Designing a minibinder against a Sphingomonas RelE/ParE family toxin

The target is a RelE/ParE family toxin from a type II toxin-antitoxin system of Sphingomonas. Its binding site spans helix, strand and loop, and mixes aromatic side chains with charged ones.

Target sequence: MSAASWTRRAKADLARADDYYRTIDPRHAYRIGQAAIAAARFLADYPYAGSVLGGPSRKWRIKHTDYLLIYRVTDDGVEIVRMRHAHENWRTDP

Starting binder, 75 residues: SLAQLIQQFDDLRGQFFSLRRMIAQINRKIAALDAGDEEEIAKLRKDVARLEEVSHGVAEEMSDTLDKITAVLNQ

The two are predicted to dock like this:
């Protein structure tokens, strides 16, 4: 049975994205949350779908968002390690 | 910015090619199975259909991103 688990840091990342959009565009906040959960389930079924990022890590851009899931393959599926904003972190957050 | 759009396109391109490779691998597995493997073939065809749908969505986002890049370059 395939499973997607989220690290404590990844859950905090999701919460931060939700908090950021909640007052600006609550429907977008909801869509990001739902899309992230759906993407993680998809990756649990197809763990090698994401691009290799480096070492054991893979990345998957979440549909219709500016967020990436960073994850690793596990025996039973995937573990989501981070959810990062694709644009702002590539220059200042190696 | 243009750099951000190019990075987005590259991310999506990587996802697209990974999906196409998986689809190709599954189709080769289907082609190697015979008529006695009907249940396995049906399950693999469902996987292909789901991956094709996701692949199509990635391709649409790539096209949208390319349009944005083109618009920036034509300014």
């Amino acid at each position: 049975m395939s499973a997607a688990s989220w690290t404590r840091r990844a859950k905090a990342d999701l919460a931060r994205a939700d908090d950021y959009y909640r007052t600006i565009d609550p429907r977008h906040a909801y869509r990001i949350g739902q899309a992230a959960i759906a993407a993680a389930r998809f990756l649990a079924d197809y763990p090698y779908a994401g691009s290799v990022l480096g070492g054991p890590s893979r990345k998957w851009r979440i549909k219709h968002t500016d967020y990436l899931l960073i994850y690793r393959v596990t025996d039973d599926g995937v573990e989501i390690v981070r959810m990062r904003h694709a644009h702002e972190n590539w220059r200042t957050d190696p | 910015s243009l750099a951000q759009l190019i990075q987005q396109f590259d991310d999506l391109r990587g996802q697209f090619f990974s999906l196409r490779r998986m689809i190709a691998q599954i189709n080769r597995k289907i082609a190697a199975l015979d008529a006695g493997d009907e249940e396995e073939i049906a399950k693999l065809r469902k996987d292909v259909a789901r991956l094709e749908e996701v692949s199509h969505g990635v391709a649409e986002e790539m096209s949208d991103t390319l349009d944005k890049i083109t618009a920036v370059l034509n300014q």

Binder helix 1 lies against target residues that include Y48, A49, K59, W60, R61 and H87, while helix 2 meets the target's F42, D45, Y46, W60 and H64. None of these binders has been made or tested; their structures and binding effects are all predictions. Each design is built from, and compared with, the best so far, called the reference.

Problem: Is predicted binding to the target preserved, improved, or reduced following E39K?

Solution: Preserved. Binder position 39, on helix 2, makes no lasting contact with the target as glutamate or lysine, which probably explains why reversing its charge matters little. The starting binder remains the reference.

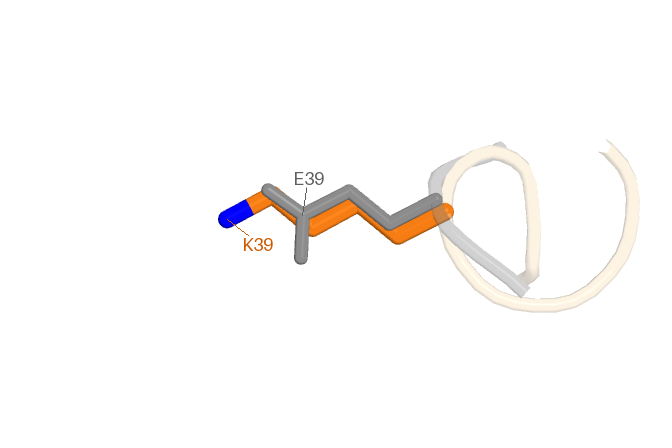
E39K, with the old side chain gray and the new one orange; target residues, blue in close-ups, are too distant to appear here. The close-ups each come from a single predicted structure, whose polar contacts are dashed; some don't hold up in repeat predictions, and the text doesn't count them.

Problem: Might the L19A variant be expected to bind the target more poorly?

Solution: Yes, much poorer binding is expected. L19 on binder helix 1 rests against target W60, and with alanine the binder cannot be placed reliably. A lone methyl group is probably too small to cover that aromatic ring.

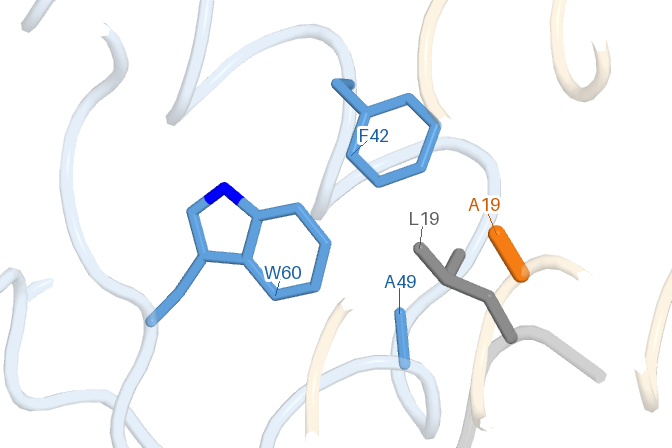
L19A, shown with target F42, A49 and W60.

Problem: For predicted binding, is the S18D variant an upgrade or a downgrade?

Solution: A large downgrade. S18 on binder helix 1 hydrogen-bonds to the backbone of target Y48 and A49, whereas the aspartate design has no dependable binding position. A carboxylate, costly to bury and unable to donate a hydrogen bond, plausibly suits this loop badly.

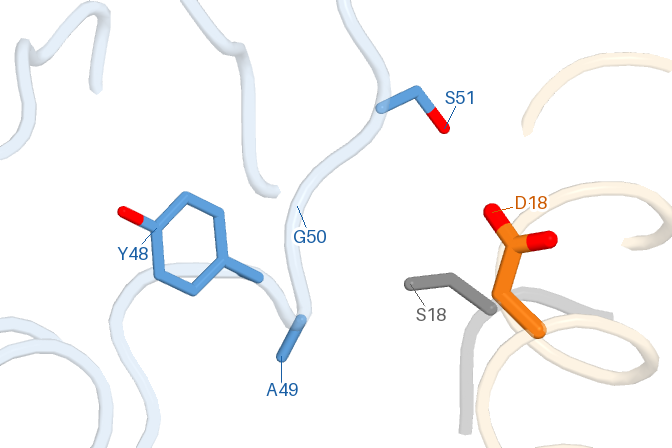
S18D beside target Y48, A49, G50 and S51.

Problem: Does L19V weaken or strengthen the modelled association with the target?

Solution: It does neither. Valine keeps the binder's contact with target W60. Set beside the alanine result, this suggests that position 19 needs some hydrophobic bulk, though not necessarily leucine's full length. The reference keeps leucine.

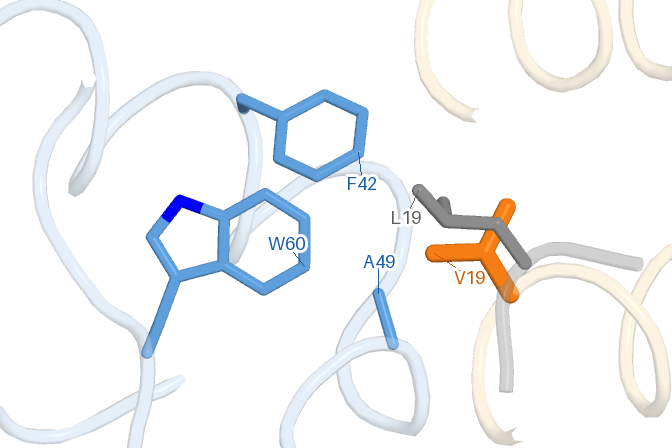
L19V, shown with target F42, A49 and W60.

Problem: Rate D11Q for predicted binding: helps, hurts, or neutral?

Solution: It hurts. D11 on binder helix 1 forms salt bridges with target K59 and R61. Glutamine instead hydrogen-bonds to R61 and touches target L68. Binder Q7 also gains a hydrogen bond to the backbone of target A86, and binder M22 reaches target Y48, but these additions apparently fail to repay the lost charge pairing.

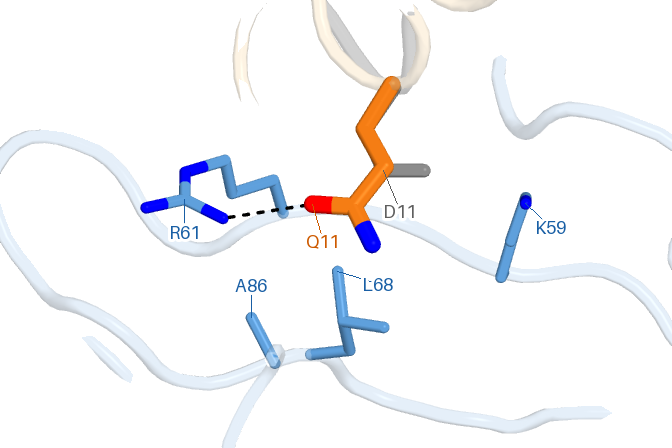
D11Q among target K59, R61, L68 and A86.

Problem: Following L66K, is computed binding preserved, improved, or reduced?

Solution: Improved. Neither leucine nor lysine at this position on binder helix 2 touches the target consistently, so the contacts do not explain the gain. L66K is carried forward in the new reference.

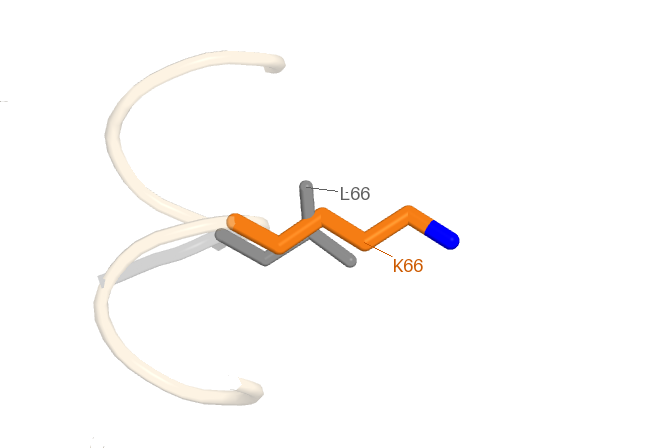
L66K, with no target residue near enough to draw.

Problem: Might R13K be expected to make binding poorer?

Solution: No; predicted binding is similar. The change keeps a positive charge on binder helix 1, and neither side chain steadily engages the target. The reference stays as it is.

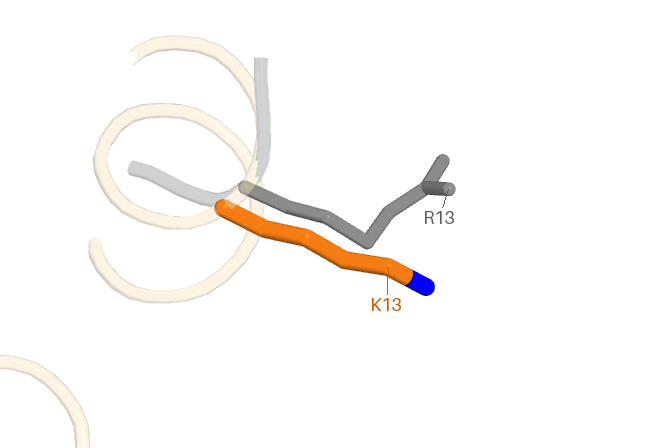
R13K, with no target residue within drawing range.

Problem: Is V54I an upgrade or a downgrade for modelled binding?

Solution: A downgrade. V54 on binder helix 2 nestles against target F42 and W60, and isoleucine meets the same rings. The contacts alone give no reason for the loss, although the extra carbon may crowd a space that valine already fills.

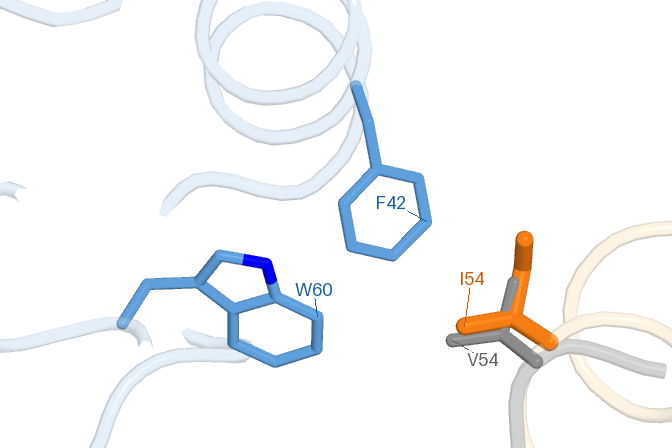
V54I next to target F42 and W60.

Problem: Is S18L predicted to weaken or strengthen the association?

Solution: To weaken it. The binder's leucine leans on target S51 but gives up serine's hydrogen bonds to the backbone of target Y48 and A49. Nonpolar contact seems a poor substitute for a small hydrogen-bonding group here.

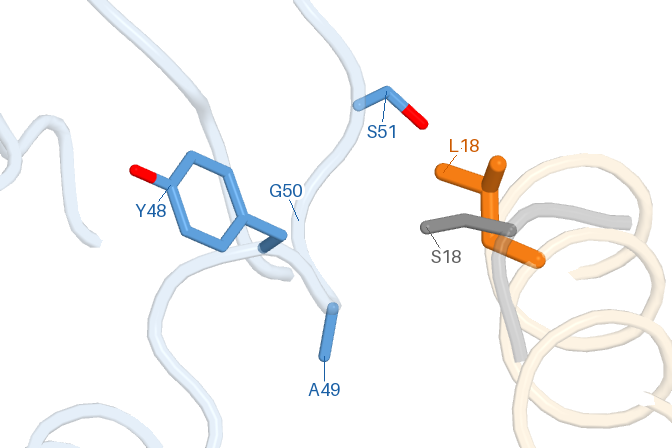
S18L beside target Y48, A49, G50 and S51.

Problem: Rate the expected effect of D11L on binding: helps, hurts, or neutral?

Solution: Neutral. The binder loses its salt bridges, but leucine lies against target K59, R61 and L68. Lysine and arginine have long hydrocarbon stems, so hydrophobic packing may compensate in a way that polar glutamine cannot. The reference retains aspartate.

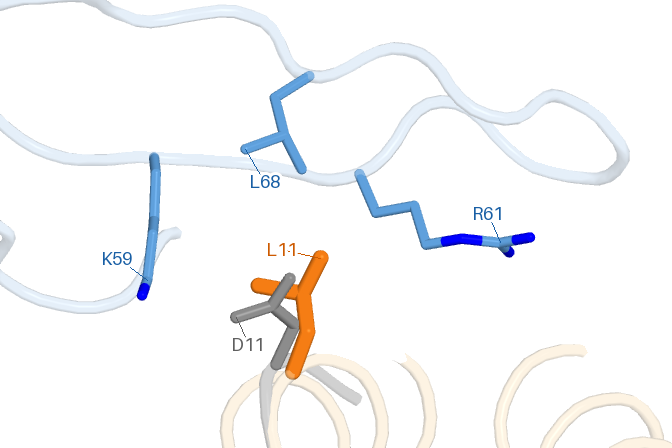
D11L among target K59, R61 and L68.

Problem: Is modelled binding preserved, improved, or reduced following S18A?

Solution: Reduced. Alanine lacks the hydroxyl that bonds to the target backbone and only grazes target A49. Binder V54 also loses contact with target W60. Since a small replacement fares poorly too, serine's hydroxyl probably matters as well as its size.

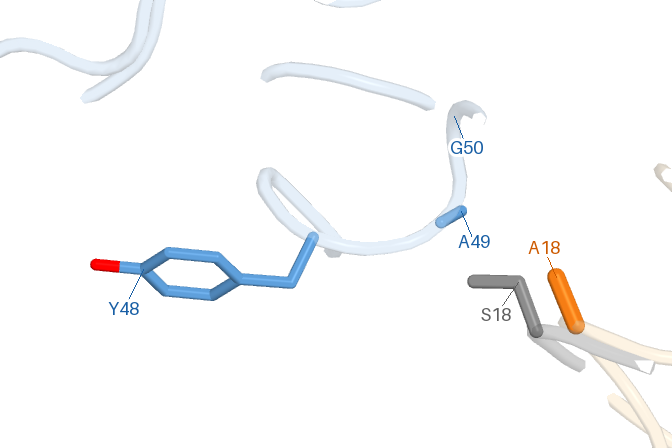
S18A beside target Y48, A49 and G50.

Problem: Might the L51A variant be expected to bind more poorly?

Solution: Yes, far poorer binding is predicted. L51 on binder helix 2 presses against target F42 and Y46, while alanine holds no stable contact. Shortening the side chain likely leaves a gap in a central hydrophobic patch.

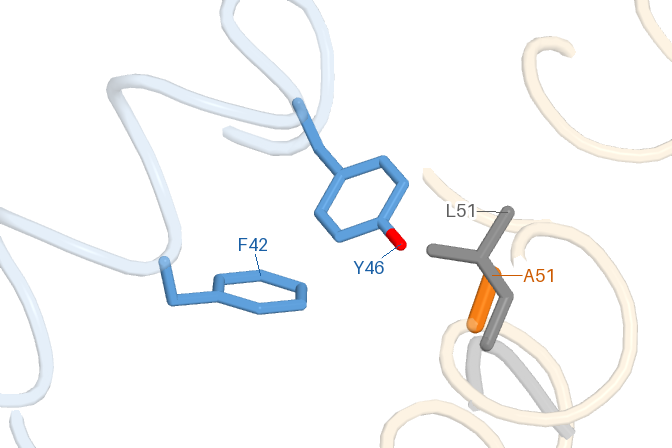
L51A, shown with target F42 and Y46.

Problem: For computed binding, is R50L an upgrade or a downgrade?

Solution: Neither; it is a sideways move. R50 on binder helix 2 forms a salt bridge with target D45 and lies along target Y46. Leucine keeps the Y46 contact, and binder M22 gains one with target Y48. The salt bridge therefore looks replaceable, but the reference is unchanged.

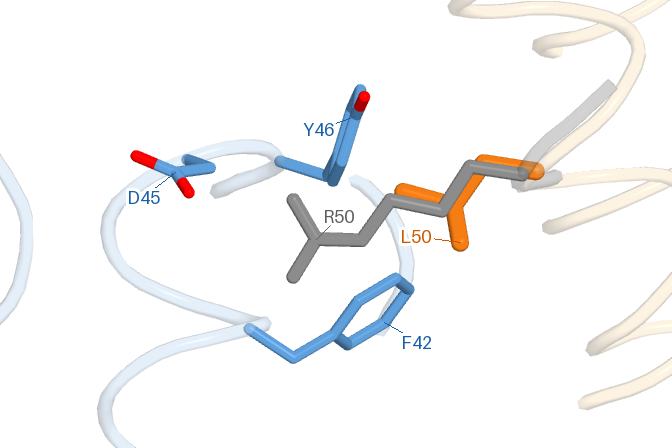
R50L near target F42, D45 and Y46.

Problem: Does Q8K weaken or strengthen the predicted association?

Solution: It strengthens it. Q8 on binder helix 1 touches target R61, and lysine does too, while bringing its positive charge near the arginine's. Like charges ordinarily repel, so the contacts leave this gain unexplained. Q8K joins L66K in the reference.

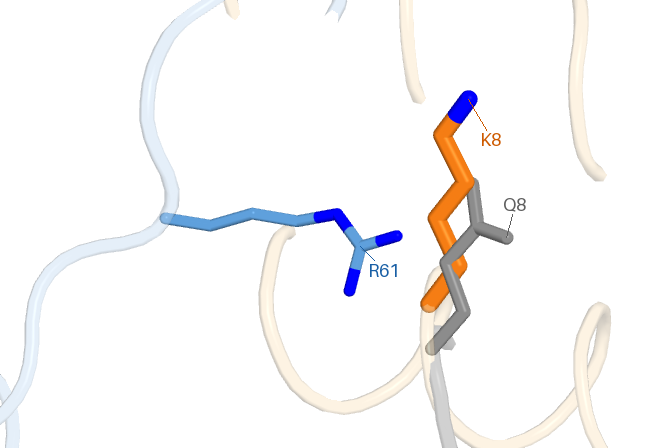
Q8K next to target R61.

Problem: Rate M22V for modelled binding: helps, hurts, or neutral?

Solution: It helps. M22 on binder helix 1 contacts target Y46 and A49, whereas valine settles against target Y48. A compact side chain may fit this loop better, and has less flexibility to lose on binding. The reference now carries Q8K+M22V+L66K.

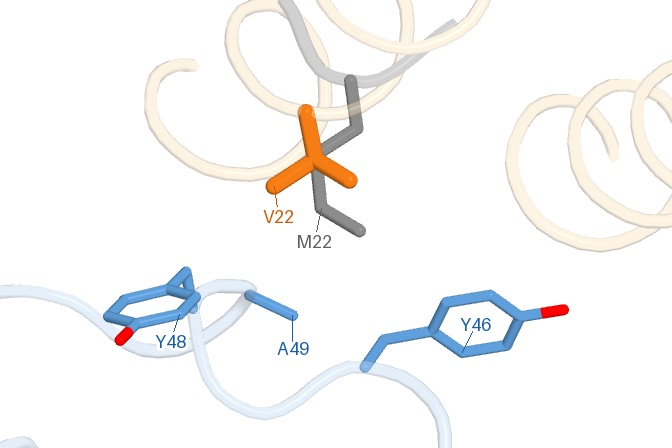
M22V among target Y46, Y48 and A49.

Problem: Is expected binding preserved, improved, or reduced following Q4I?

Solution: Preserved. Q4 on binder helix 1 touches and hydrogen-bonds to target H87, and isoleucine keeps only the packing. Binder E61 also loses its packing and backbone hydrogen bond with target H64. These interactions appear to be dispensable here, and the reference stands.

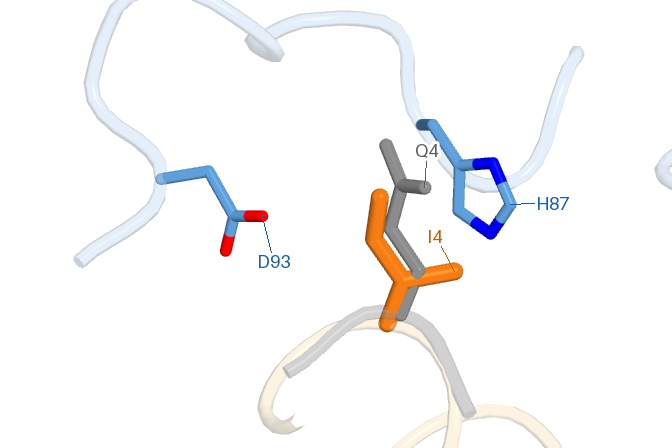
Q4I, shown with target H87 and D93.

Problem: Might Q4D be expected to give poorer binding?

Solution: No; binding is predicted to be similar. Aspartate, like the binder's glutamine, touches and hydrogen-bonds to target H87. Position 4 seems tolerant of quite different chemistries, and the reference keeps glutamine.

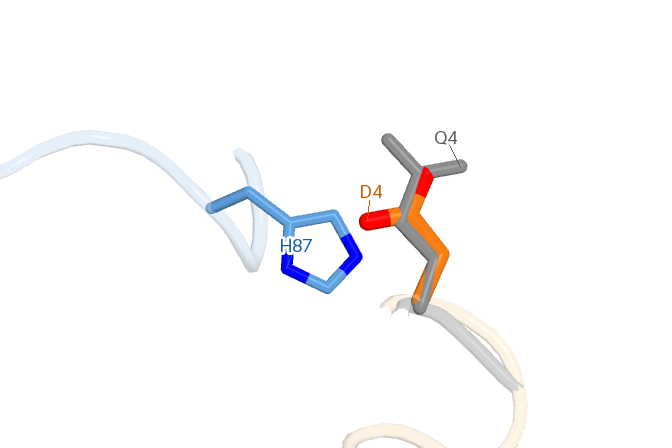
Q4D next to target H87.

Problem: For predicted binding, is L51F an upgrade or a downgrade?

Solution: A large downgrade. Phenylalanine still meets target F42 and Y46, but the binder shifts. Binder L19 picks up target F42, and binder V22 and I26 pick up target Y46. Packing is lost between binder L12 and target R61, binder V22 and target Y48, and binder D47 and target Y46. The ring is probably too bulky to fit without disturbing the wider interface.

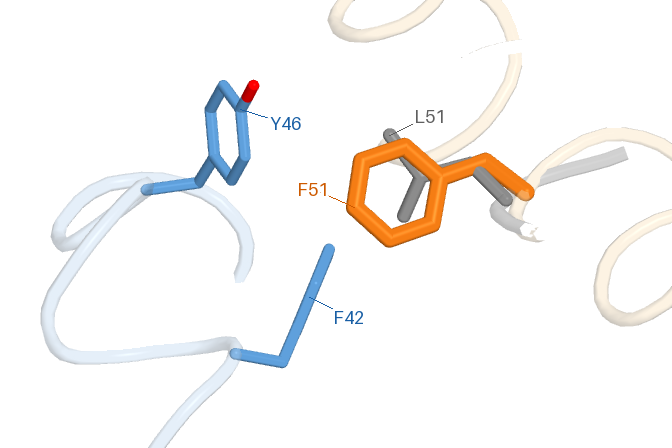
L51F with target F42 and Y46, the old binder overlaid on the new pose.

The best design overall is Q8K+M22V+L66K. It is predicted to bind far better than the starting binder, and its interface is modelled with confidence.

Final sequence: SLAQLIQKFDDLRGQFFSLRRVIAQINRKIAALDAGDEEEIAKLRKDVARLEEVSHGVAEEMSDTKDKITAVLNQ

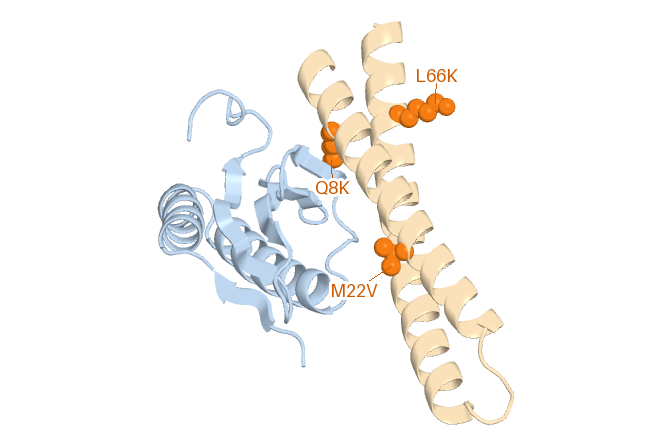
The whole final complex, with the target pale blue, the binder pale orange, and side chains that differ from the start as orange spheres.

The predictions favor a binder that covers the target's aromatic F42, Y46, Y48 and W60 with aliphatic side chains of closely matched size. That means leucine at binder position 51, leucine or valine at 19, and valine at 54 and 22. They disfavor alanine at 19 or 51, phenylalanine at 51 and isoleucine at 54. At binder position 18 they prefer serine to aspartate, leucine or alanine, although its backbone hydrogen bonds are not among the final model's contacts.

Facing target K59 and R61, the predictions favor aspartate or leucine over glutamine at binder position 11. They also favor lysine at binder positions 8 and 66, for reasons the contacts do not reveal. Binder L12 and Q15 meet target R61, and binder D47 meets target Y46, but these positions are never varied, so their needs remain open. Binder positions 4, 13, 39 and 50 accept the changes tried with little predicted effect.